An antibody that approaches this site on a Terrabacteria nucleotidyl transferase of the AbiEii/AbiGii toxin family faces a mixed surface. Acidic, basic and nonpolar side chains lie close together on helices, beside a loop that offers mostly small residues and backbone. The problem is to cover the nonpolar parts without cutting charged groups off from water and leaving them unpaired. The structures here are models, so every effect on binding is a prediction.

Target sequence, possibly one domain of the protein: MFVNSDFSDLLRLFNANQVKYLVIGGYALIQYAEPRYTTDLDLWINADASNAQAVYRALREFGAPLADLTAADFAQEGYFYQMGVPPVRVDILMDIPGAIFAEAWPRRMEVDFDGLLAPFIARQDLIAAKRAAGRPQDLL

Starting antibody Fv: VH: EVQLVESGGGLVQPGGSLRLSCAASGFTFSSYQIHWVRQSPGKGLEWVARIIVRIDSTRYADSVKGRFTISADTSKNTAYLQMNSLRAEDTAIYYCSRGSSEEVNTLEYWGQGTLVTVSS VL: DIQMTQSPILLSASVGDRVTITCRASQDISNNLAWYQQRTNGSPRLLIYSATKLQSGVPSRFSGSRSGTDFTLTISSLQPEDEADYYCQQGLGRSLTFGAGTKVEIK

Numbering runs sequentially along each chain, and antibody residues are marked VH or VL. In the starting model, CDR-H2 lies against the target's helical residues, including D9, R12, L13 and E61, while CDR-H3 follows the stretch from R60 to A67. Each variant is compared with the parent sequence, the best design up to that point.

## Variant 1: VH I55D

VH I55D, in CDR-H2, is predicted to be severely damaging. The isoleucine rests against target D9, R12 and L13, and its backbone hydrogen bonds to R12. With aspartate, no reliable bound arrangement emerges. Although R12 might seem a good partner for an acid, the mutation removes nonpolar cover from L13 and puts a negative charge near D9, both plausible costs. The parent is kept.

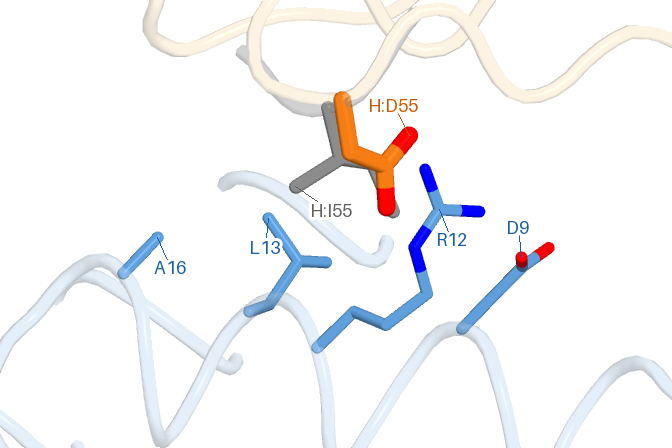
VH I55D is laid onto the parent's pose near target D9, R12, L13 and A16, with the old side chain gray, the new one orange and target residues blue. Here and below, any dashes link polar atoms that lie close in one sampled model; only those that persist from model to model count as bonds in the text.

## Variant 2: VH S101T and E103I

Together, the CDR-H3 mutations VH S101T and E103I are expected to reduce affinity. Threonine lies against target R60 as serine did. At VH 103, glutamate only brushes target G63, and isoleucine brushes G63 and A64. A polar residue has thus become hydrophobic without finding much to bury itself against, but either mutation could be responsible, and both are dropped.

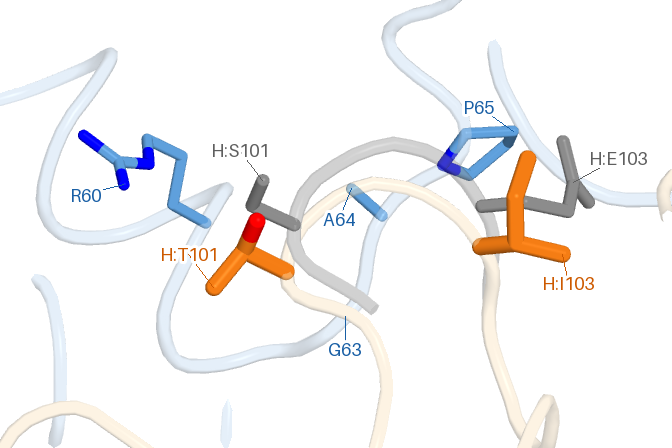
VH S101T and E103I are shown with target R60, G63, A64 and P65.

## Variant 3: VH I52N

With VH I52N, in CDR-H2, the modelled interaction stays about as strong. Asparagine gives up the isoleucine's packing against target D9 and L13 and hydrogen bonds to the backbone of E61. Elsewhere, hydrogen bonds form from VH R54 to the target A16 backbone, VH R59 to target S5 and VH S101 to target R60. Meanwhile, VH R54 stops packing against A16 and VH I55 loses its bond to R12. The gains appear to offset the losses, and the parent stands.

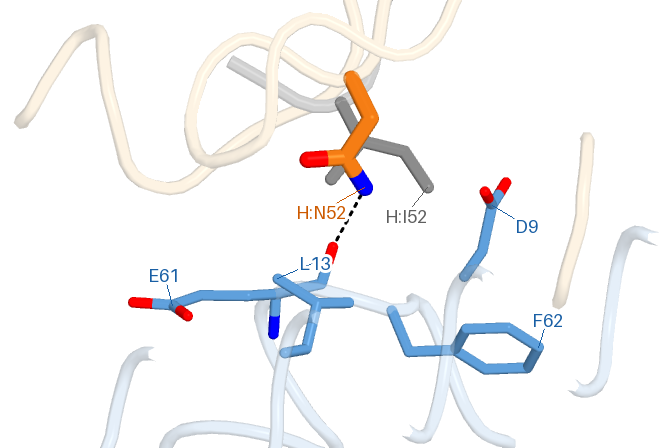
VH I52N is shown with target D9, L13, E61 and F62.

## Variant 4: VH R54L

VH R54L, also in CDR-H2, is expected to hurt badly. The arginine lies along target L13, A16 and E61 and forms a salt bridge with E61, whereas the leucine variant has no dependable docked structure. Arginine combines a long hydrocarbon stem with a charged tip. Leucine can imitate only the stem, which probably leaves E61 without its partner. Arginine stays.

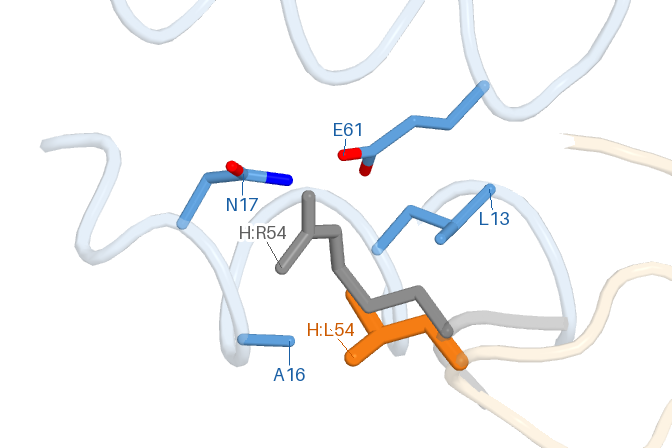
VH R54L is shown with target L13, A16, N17 and E61.

## Variant 5: VH Q33E and E103M

Combining VH Q33E in CDR-H1 with VH E103M in CDR-H3 is predicted to be very harmful. In the parent, the glutamine hydrogen bonds to the backbone of target F62, and the glutamate only grazes G63. The variant cannot be placed on the target with confidence. Glutamate lacks glutamine's hydrogen bond donor and would bring a charge near target E61, making Q33E a reasonable suspect, though the pair does not separate their effects. Neither is retained.

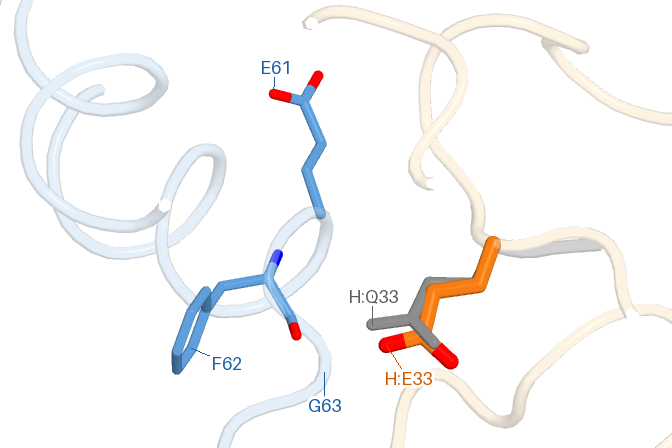
VH Q33E is shown with target E61, F62 and G63.

## Variant 6: VL L92A

VL L92A, in CDR-L3, is expected to enhance affinity. Leucine touches target V85, while alanine makes no lasting contact. VH R59 gains a hydrogen bond to target S5, and VH V104 loses its packing against G63. These contacts do not clearly explain the gain, although a smaller side chain may let the Fv settle more comfortably. This variant becomes the parent sequence.

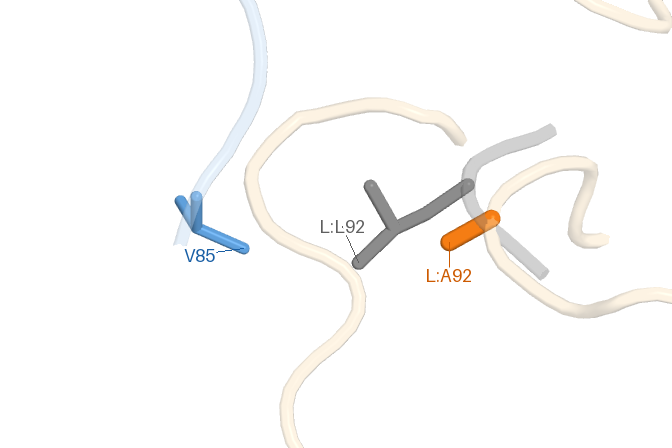
VL L92A is shown with target V85.

## Variant 7: VH V104I and VL R94Q

When VH V104I in CDR-H3 is paired with VL R94Q in CDR-L3, the modelled interaction gets stronger. Isoleucine does what valine does in the current parent, resting against target F62 and sharing a backbone hydrogen bond with G63. Glutamine only skims target S5, where arginine made a hydrogen bond. A little more nonpolar bulk or one less positive charge might help, but the contacts identify no cause. Both mutations are carried forward.

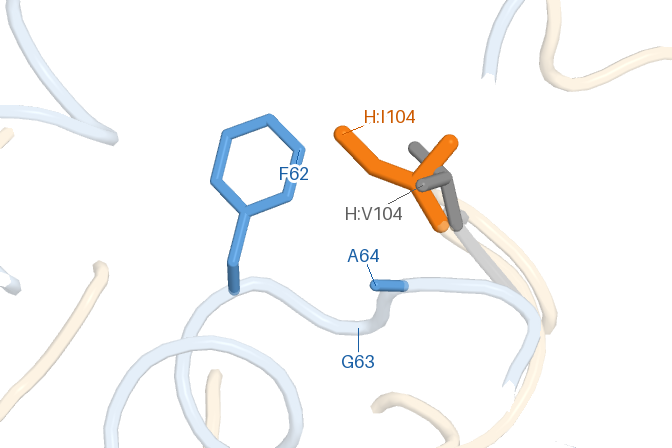
VH V104I is shown with target F62, G63 and A64.

## Variant 8: VH E102N

VH E102N, in CDR-H3, is predicted to be tolerated, with no clear gain. In this parent, glutamate makes only glancing contact with the target loop from G63 to A67, and asparagine does much the same from G63 to L66. That stretch has no charged side chain, which may be why losing the acid matters little. The parent keeps its glutamate.

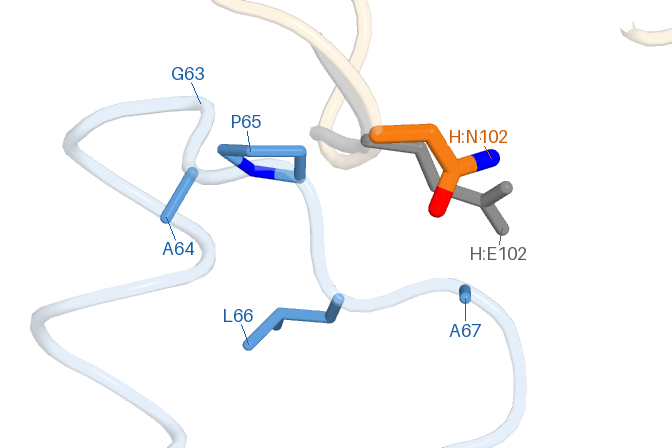
VH E102N is shown with target G63, A64, P65, L66 and A67.

## Variant 9: VH I104P and E108L

The CDR-H3 pair VH I104P and E108L is predicted to be advantageous. Proline sits against target R60 and G63, replacing the isoleucine's F62 contact and backbone bond to G63. Neither residue at VH 108 engages the target consistently. VH Q33 gains a hydrogen bond to the target E61 backbone, and VH E102 now nestles against target A67 with a bond between their backbones, while VH S101 eases away from R60.

Proline restricts the backbone and may hold CDR-H3 in a useful shape, but VH E108L could also act indirectly. Both enter the parent sequence.

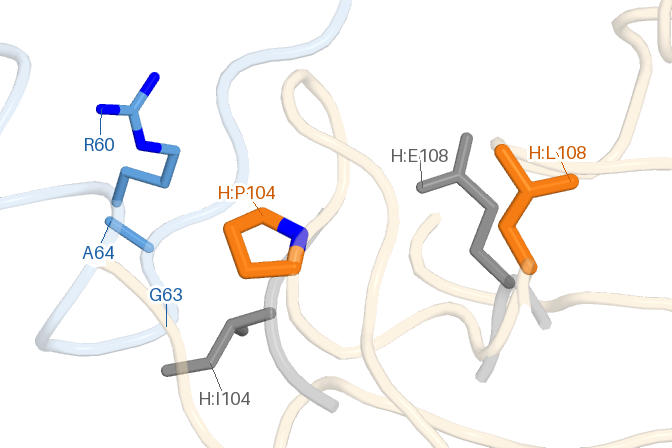
VH I104P and E108L are shown with target R60, G63 and A64, with the old binder laid onto the new pose.

## Variant 10: VH S31W

VH S31W, in CDR-H1, is expected to reduce affinity sharply. Serine and tryptophan both make only marginal contact with target R60 and E61, so the contacts leave the size of the loss unexplained. The bulky ring may be hard to accommodate at this charged edge. Serine remains.

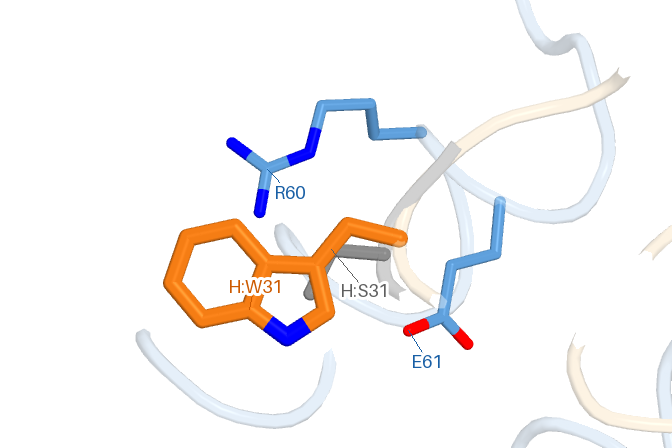
VH S31W is shown with target R60 and E61.

## Variant 11: VH S101D

VH S101D, in CDR-H3, is predicted to be helpful. The parent's serine only grazes target R60 and L66, whereas aspartate settles against R60. Opposite charges offer a likely explanation, although the model shows no salt bridge. Threonine, tried earlier alongside another mutation, also touched R60 but could not supply that attraction. Aspartate joins the parent sequence.

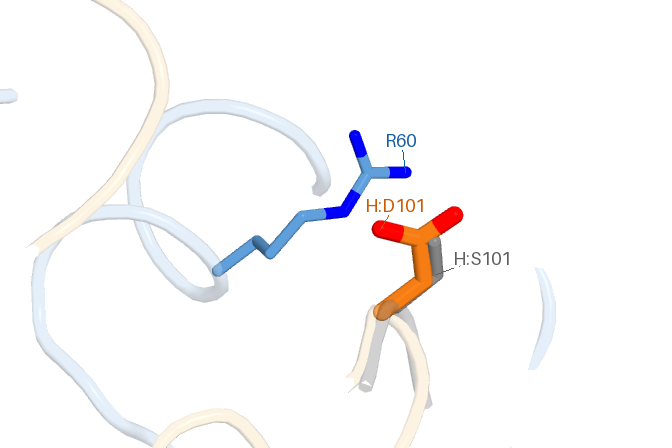
VH S101D is shown with target R60.

## Variant 12: VH P104L

With VH P104L, the modelled interaction gets weaker. Leucine keeps the contact with target R60 but exchanges G63 for E61. VH S31 and Y32 pick up contacts with R60, and VH R50 forms a salt bridge with target D9. However, VH E102 loses its backbone bonds to target L66 and A67, and VH I55 loses its bond to R12. This single mutation supports the idea that proline helps align CDR-H3 with the target loop. Proline is retained.

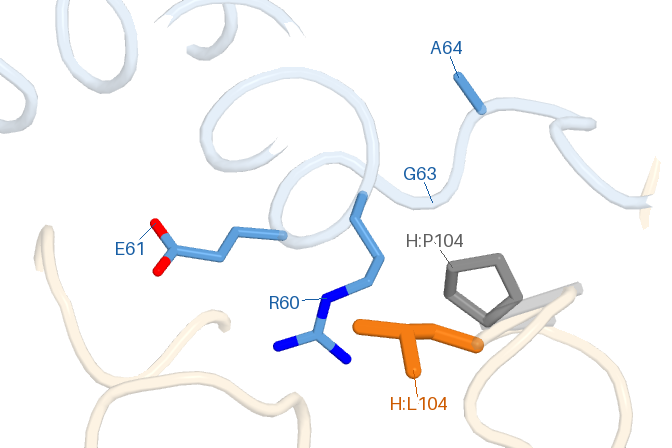
VH P104L is shown with target R60, E61, G63 and A64.

## Variant 13: VH I52G and E102V

VH I52G in CDR-H2 together with VH E102V in CDR-H3 is predicted to be harmful. Glycine abandons the isoleucine's contact with target L13, while valine preserves the glutamate's packing against A67 and backbone bonds to L66 and A67. VH Y32 and D101 gain contacts with target R60, and VL Q94 with F62, but VH R59 loses its bond to S5.

Unlike the earlier asparagine, glycine offers nothing in exchange for the lost packing. That makes it the likelier cause, though it is not tested alone. The parent is unchanged.

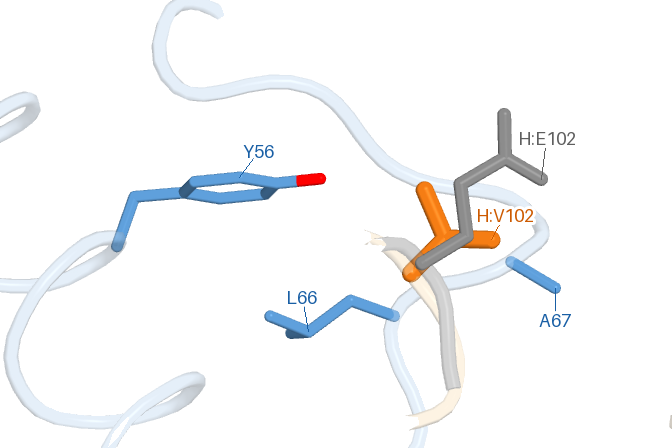
VH E102V is shown with target Y56, L66 and A67.

## Variant 14: VL S50N

VL S50N, in CDR-L2, is predicted to be harmless but brings no real benefit. Asparagine reaches target A67 more fully than serine does, yet touching so small a side chain apparently adds little. The mutation is not adopted.

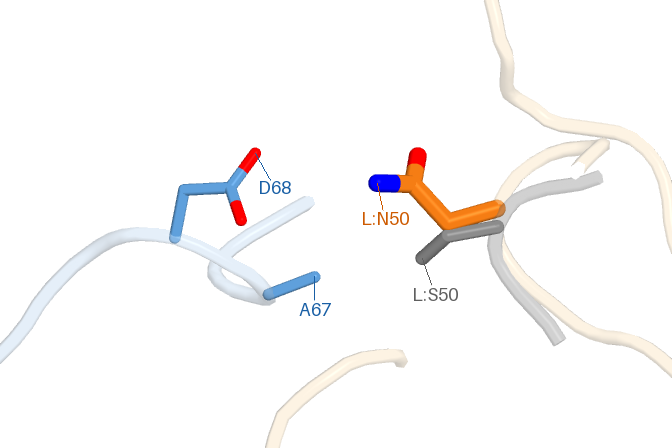
VL S50N is shown with target A67 and D68.

## The resulting design

The best design is variant 11, which carries VH S101D, V104P and E108L with VL L92A and R94Q. Its interface is modelled with confidence, and its predicted binding is far stronger than that of the starting Fv.

Final sequence: VH: EVQLVESGGGLVQPGGSLRLSCAASGFTFSSYQIHWVRQSPGKGLEWVARIIVRIDSTRYADSVKGRFTISADTSKNTAYLQMNSLRAEDTAIYYCSRGSDEEPNTLLYWGQGTLVTVSS VL: DIQMTQSPILLSASVGDRVTITCRASQDISNNLAWYQQRTNGSPRLLIYSATKLQSGVPSRFSGSRSGTDFTLTISSLQPEDEADYYCQQGAGQSLTFGAGTKVEIK

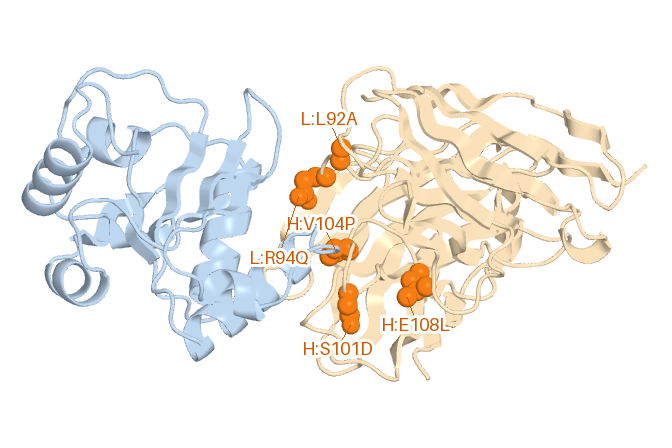
The final complex has the target in pale blue and the binder in pale orange, with side chains that differ from the start as orange spheres.

## What this target wants

On the helices, the predictions favor a nonpolar side chain at VH 55 over target L13 and a long, basic one at VH 54 for target E61. VH 52 accepts either isoleucine's packing or asparagine's hydrogen bond. VH Q33 offers a neutral amide to the backbone of target E61 and F62. Other polar links in the final model, never tested by mutation, join VH S57 to target D9, VH R59 to target S5 and D6, and VL K53 to target D68.

In CDR-H3, the models prefer an acid at VH 101 beside target R60 and proline at VH 104, with the backbone of VH 102 paired to target L66 and A67. A small residue is favored at VL 92, while VL Q94 and VH L108 have support only as parts of pairs.

The predictions argue most strongly against an acid at VH 55, loss of the VH 54 arginine and a bulky ring at VH 31. Leucine at VH 104 is also disfavored. Glutamate at VH 33, glycine at VH 52 and hydrophobic residues at VH 103 deserve caution, although each appears only alongside another mutation.